# Designing a minibinder for a Sphingomonas RNA ligase family protein

The target, a 2'-5' RNA ligase family protein from an unclassified Sphingomonas: MHACHRYFFALKPPVTEARRIGLVRDRLLPEGAVPVSNDRLHLTLAITNDYAAEPRDVAERMLAIGDALDGDRFGIALDRASGGAGSVALRPSQRAAALTLLQHRLDAQLRYWGLRREGWEFNPHVTLGYRKGPVFLEPLAPIAWEARELVLVHSLVGRTRHIELGRWPLVRKQLELFSG

The starting design, a 76-residue minibinder: MERLSLPELLAQAREKLRQLKAAGRGRALRLAKEIYDVQEQASKYVMGPDGDGNSDAELEILEIAVEAQKIAKRLQ

In silico complex, binder last:
Amino acid sequence: MHACHRYFFALKPPVTEARRIGLVRDRLLPEGAVPVSNDRLHLTLAITNDYAAEPRDVAERMLAIGDALDGDRFGIALDRASGGAGSVALRPSQRAAALTLLQHRLDAQLRYWGLRREGWEFNPHVTLGYRKGPVFLEPLAPIAWEARELVLVHSLVGRTRHIELGRWPLVRKQLELFSG
Amino acid sequence: MERLSLPELLAQAREKLRQLKAAGRGRALRLAKEIYDVQEQASKYVMGPDGDGNSDAELEILEIAVEAQKIAKRLQ
């Protein structure tokens, strides 16, 4: 089986919150499910199409987009657990304005360069794993953290492997920038 | 074979839930299964095992499917 190549910008929970998410995953996933390991837990902000062969220019373009990044820090609170027919995820019920702005900027850049996955729409979530099963959507005691970094991931689909290509800090710019 | 868009799937889910709430037990159970199938179709738009896409339409379809499942469970 050959792997497809996929690139995405994401937020990653810090180690402590990833462990808490992993405990919830272990409770919610039935025996035989395919879990997402703690180190692959993420909230995708913008994602490319899948490529059958590794594209030469896509990674460079995505890195350039990240290098030009200008985004504020914001809170994420995963306070709902959901299951569809094929997967289980945690979701926030609220979206910070800074999250929405960052996501829109990244999405616009991917669209401008023709990289954006066709048909994809942003709805923030952290996938816990894959299984066939009943639907559910239930409240959860919040798992929350401050998003402080944007990560670029090269995903080898079919090999279940993420390669981090870049990482950029998020900052609070408006009140911390005094000079005009 | 035609593949319905997410807006079309959402419209189907909304209509089927409305019909379910007015239906007798047997028809309501069948409609609940149909709504689950609509949700399953919608979930394919958010990619496979490594997929990270979701949409507000897919989330609403999921909420509708959860509602339908709850009603069906009370009828059994």

The site takes in the target's strand and loop at S82–S87, nearby R91, and the stretches R117–H125 and Y130–L137. The binder faces it with helix 2, helix 3 and the loop between them. All structures and effects described here come from computation rather than experiment. Each variant is made from, and compared with, the best design so far, called the working design.

1. The first variant is Y36E/V66T, and predicted binding worsens sharply. Binder Y36 had rested against target A85 and V135 and hydrogen-bonded to the G133 backbone, while binder V66 touched V135 and F136. The variant cannot be placed reliably on the target. Both substitutions bring polar groups to a largely nonpolar patch, a plausible cause, though their effects cannot be separated.

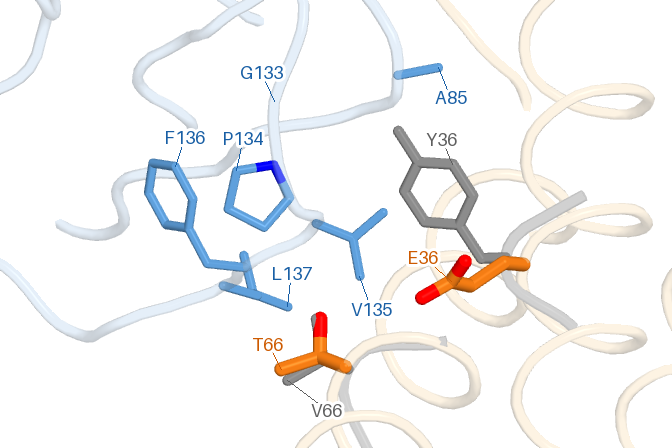
Y36E/V66T near target A85, G133, V135 and F136, with old side chains in gray, new ones in orange and target residues in blue. Dashes in these pictures mark polar contacts in a single prediction; some don't hold up in repeat predictions, and the text doesn't count them.

2. With Y36Q, the binder is expected to hold the target less tightly. Again no dependable binding position emerges. Glutamine can form hydrogen bonds but offers no broad, flat face to target A85 and V135, which suggests that the tyrosine ring matters. Y36 stays.

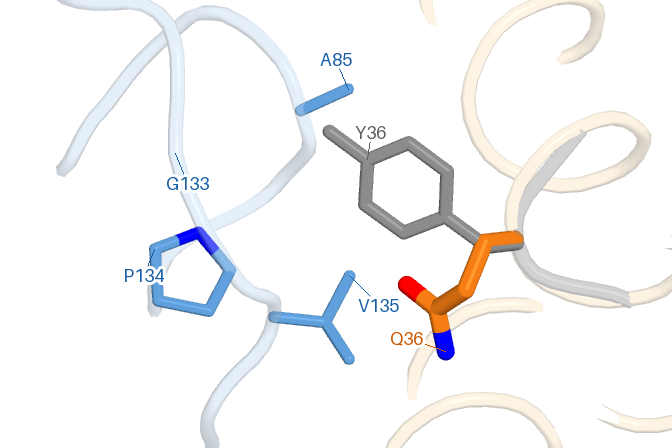
Y36Q, laid onto the earlier design's pose, beside target A85, G133, P134 and V135.

3. G51V/L62N seems, in the model, to hurt binding. Loop residue G51 had only grazed target R6, T127 and Y130, while L62 on helix 3 lay against V135. The new arrangement is uncertain. Valine may restrict the loop, or asparagine may be too polar for V135. Neither is kept.

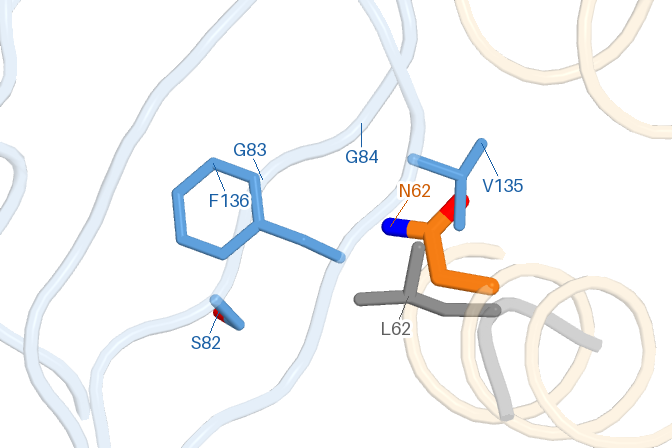
L62N near target S82, G83, G84, V135 and F136.

4. Relative to the working design, L59F makes a better predicted binder. On helix 3, leucine touched target R91, and phenylalanine keeps that contact while also reaching L137. An aromatic ring suits both an arginine and a leucine, which may outweigh binder N54 losing contact with target H125. L59F is carried forward.

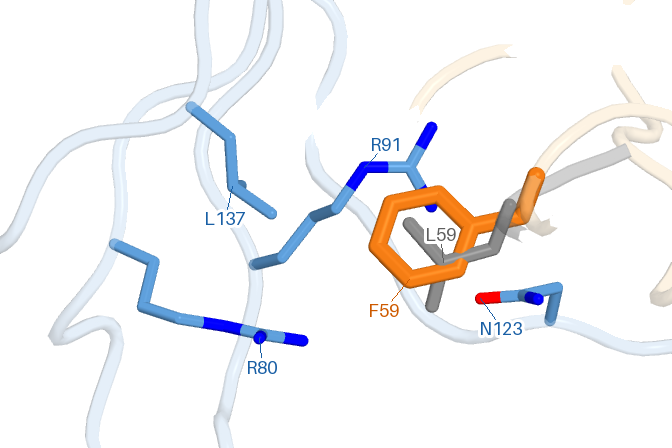
L59F among target R80, R91, N123 and L137.

5. Next comes D52T/F59Y, and predicted binding holds. In the working design, loop residue D52 only brushes target F8, H42, I47 and W120. Threonine settles against I47 and hydrogen-bonds to W120 through its own backbone. Y59 keeps the contacts with R91 and L137, and binder D56 gains a salt bridge to target R95. These additions bring no clear benefit, so the working design stands.

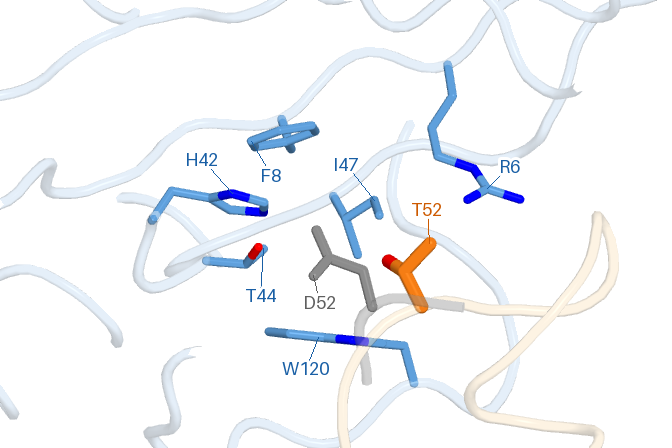
D52T near target F8, H42, T44, I47 and W120.

6. With P49G/L62Y, the modelled binder grips the target far more weakly. P49 had lightly touched target Y130, and L62 had fitted against G83, G84 and V135. No trustworthy complex emerges. Tyrosine may be too bulky so near the target backbone, and glycine may loosen the binder's loop. Both are dropped.

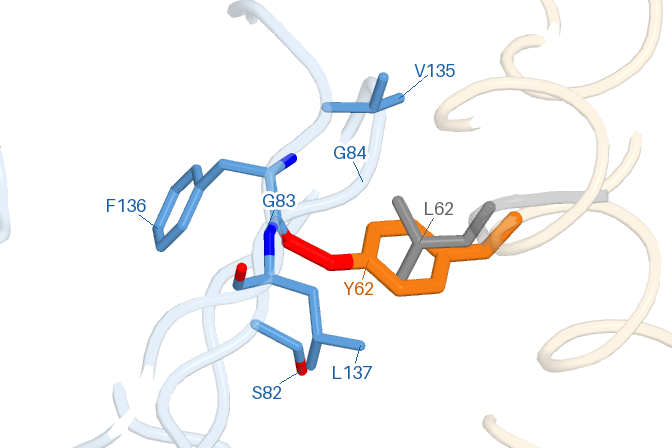
L62Y near target G83, G84, V135 and F136.

7. M47F/D52P appears to do great harm to computed binding. Binder M47 had no consistent partner, D52 had only glancing contacts, and the variant's placement is unreliable. The old contacts do not explain so large a loss, though proline or a bulky ring could distort the loop. The pair is discarded.

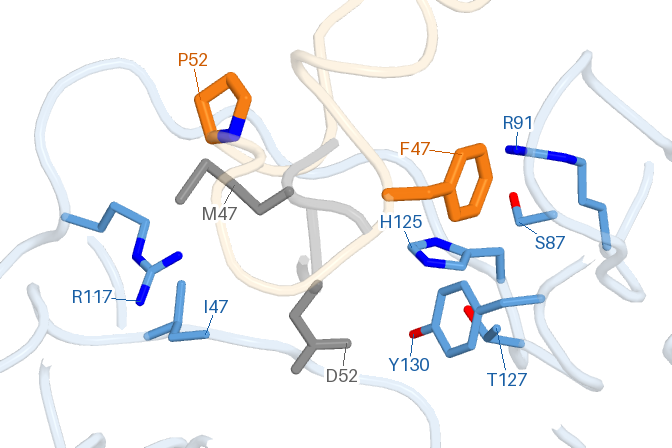
M47F/D52P, laid onto the earlier design's pose, near target I47, S87, R117, H125 and Y130.

8. Compared with the working design, Q39L gives a much poorer predicted binder. Q39 on helix 2 had touched target G84 and V135 and hydrogen-bonded to the A85 backbone. Leucine's side chain cannot make that bond, which may be why the variant finds no convincing position. Q39 stays.

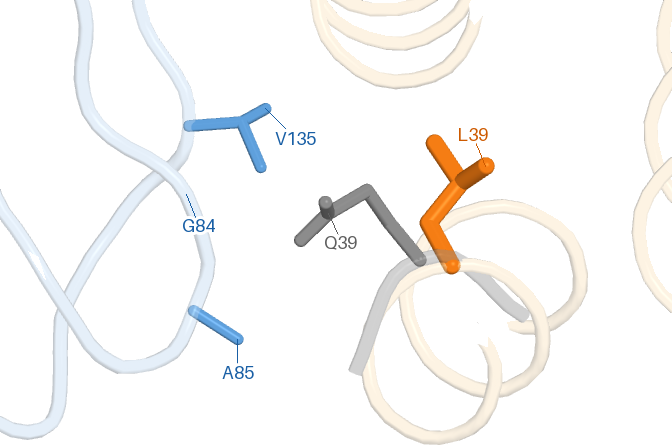
Q39L, laid onto the earlier design's pose, beside target G84, A85 and V135.

9. The next substitution is I61T, and predicted binding is about unchanged. Neither side chain at this helix 3 position makes steady contact with the target, which fits the result. A salt bridge appears between binder D52 and target R117, without evident gain. The working design keeps I61.

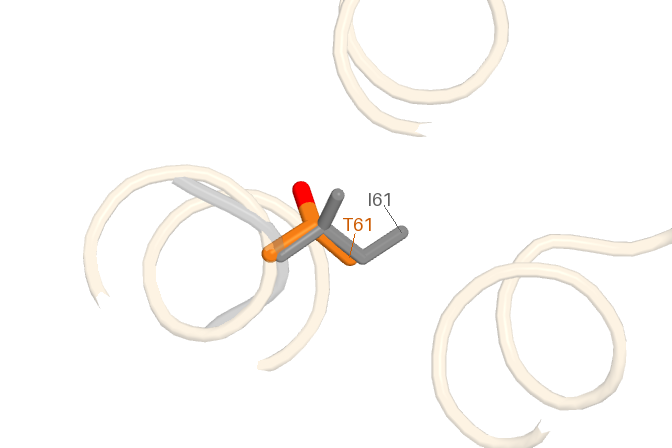
I61T, with no target residue close enough to be drawn.

10. With Q39M, the binder is likely to bind less well, according to the model. Methionine only skims target V135, the hydrogen bond to the A85 backbone is gone, and binder E40 loses contact with A85 too. As with leucine, a nonpolar side chain seems a poor replacement for the amide. Q39 is retained.

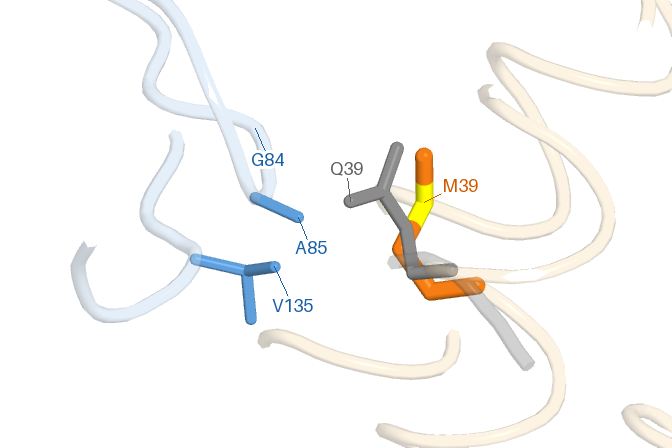
Q39M beside target G84, A85 and V135.

11. D56E seems to help predicted binding. Binder D56 hydrogen-bonded to target N123 but sat near the like charge of E121. Glutamate, one carbon longer, forms a salt bridge with target R95 and rests against N123. The extra reach may give the charge a better setting. D56E joins the working design.

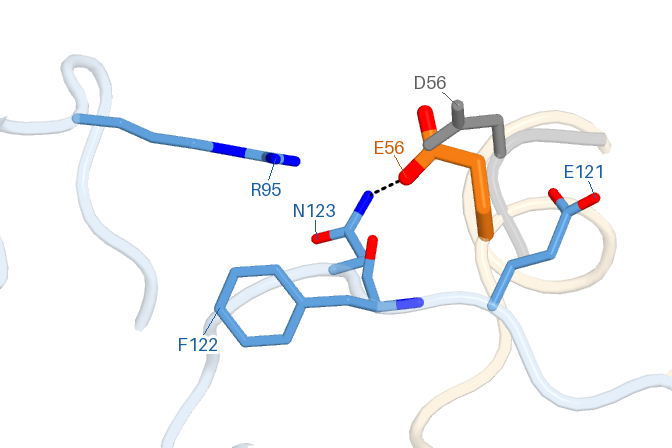
D56E among target R95, E121, F122 and N123.

12. Against the working design, F59W makes a far weaker predicted binder. Tryptophan still touches target R91 and L137 and adds R80, but gives up phenylalanine's contact with N123. Binder E56 also leaves N123, and D52 leaves target I47. The larger ring system may be pushing its neighbors out of place, so F59 stays.

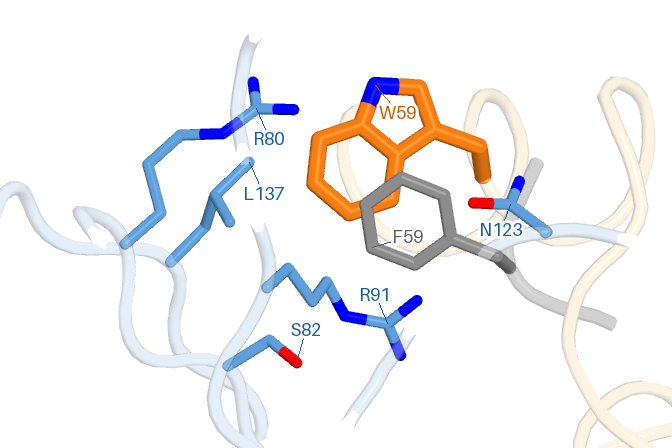
F59W among target R80, S82, R91, N123 and L137.

13. Then comes Q39E/V66I, and predicted binding worsens. E39 retains a hydrogen bond to the target's A85 backbone and touches G84. I66 adds L137 to its partners V135 and F136, and binder L62 gains contact with V135. However, E56 loses its salt bridge to R95, and D52 slips off target I47. Those losses, or a charge at 39 among nonpolar neighbors, could be responsible. Neither substitution is kept.

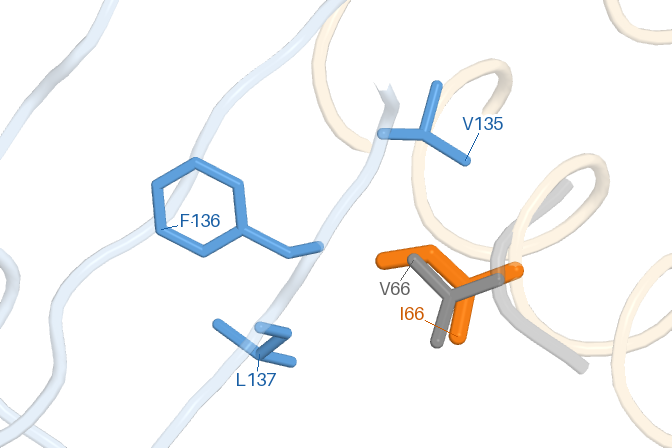
V66I beside target V135, F136 and L137.

14. With M47L/I61T, the binder is expected to hold the target more tightly. M47, by now against target G86 and Y130, gives way to a leucine against R117, while T61 makes no steady contact. Binder L62 gains target S82, but the E56–R95 salt bridge and binder Q69's hydrogen bond to the V135 backbone disappear. This mixed exchange does not clearly explain the gain. I61T alone was neutral in an earlier design, which hints that M47L is responsible. Both are carried forward.

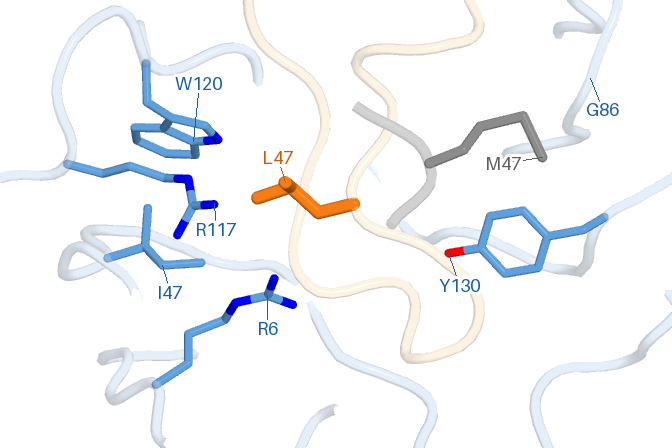
M47L near target G86, R117, W120 and Y130.

15. G48D seems to matter little for modelled binding. Glycine at this loop position grazed target Y130, and aspartate only brushes R6 and Y130, forming no salt bridge with the arginine. Binder Q69 regains its hydrogen bond to V135, with no clear benefit. G48 stays.

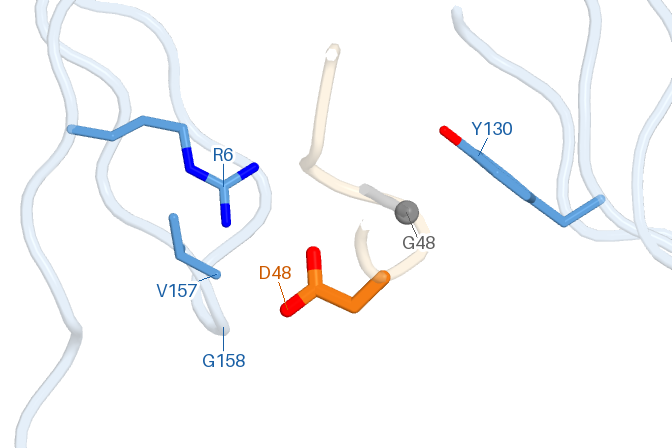
G48D near target R6 and Y130.

16. Relative to the working design, L47D/D52I makes a stronger predicted binder. Binder position 47 moves from target R117 to G86 and Y130, and hydrogen-bonds to S87. Position 52 moves from target I47 to G119. Binder N54 gains hydrogen bonds to the E121 backbone, including one from its own backbone, while P49 leaves Y130 and L62 leaves S82. The loop appears to settle into a better-anchored position, though neither substitution can be credited alone. Both are kept.

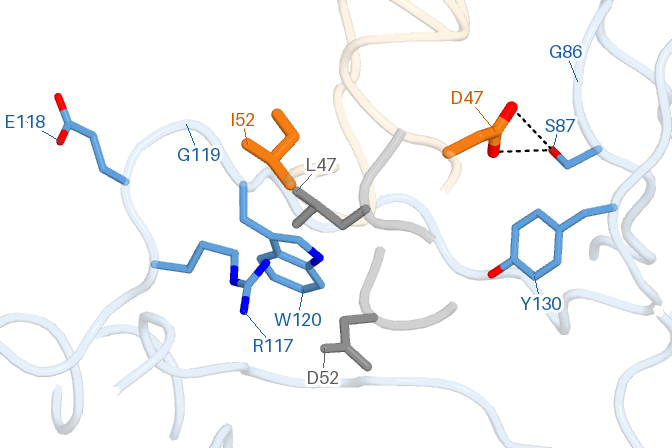
L47D/D52I, with the old binder laid onto the new pose, near target G86, S87, R117, G119 and Y130.

The best design overall carries M47D/D52I/D56E/L59F/I61T relative to the start. It is predicted to bind far better, and its interface is modelled with confidence.

Its sequence: MERLSLPELLAQAREKLRQLKAAGRGRALRLAKEIYDVQEQASKYVDGPDGIGNSEAEFETLEIAVEAQKIAKRLQ

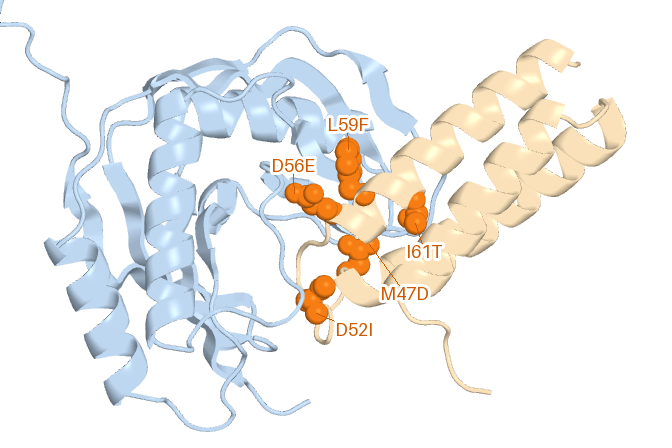
The final complex, with the target in pale blue, the binder in pale orange and side chains that differ from the start as orange spheres.

The predictions favor a binder that covers the target's nonpolar patch around A85 and V135 while hydrogen-bonding to the backbone beside it. On helix 2, that means tyrosine at 36, bonded to G133, and glutamine at 39, bonded to A85, with E40 adding a salt bridge to K132. On helix 3, L62, A65 and V66 supply modestly sized nonpolar side chains against target G83, G84 and V135–L137. Position 59 favors a single aromatic ring against R91. Glutamate is preferred to aspartate at 56, although its salt bridge to R95 does not last and it ends up near target E121.

In the binder's loop, the favored combination is aspartate at 47 bonding to target S87, isoleucine at 52 against G119, and N54 bonding to the E121 backbone. Positions 48 and 61 tolerated the substitutions tried.

The predictions argue against glutamine at 36, nonpolar side chains at 39 and tryptophan at 59. The case against E36, E39, F47, G49, V51, P52, N62, Y62, T66 and I66 in the binder is less certain, because each was tried only alongside another substitution.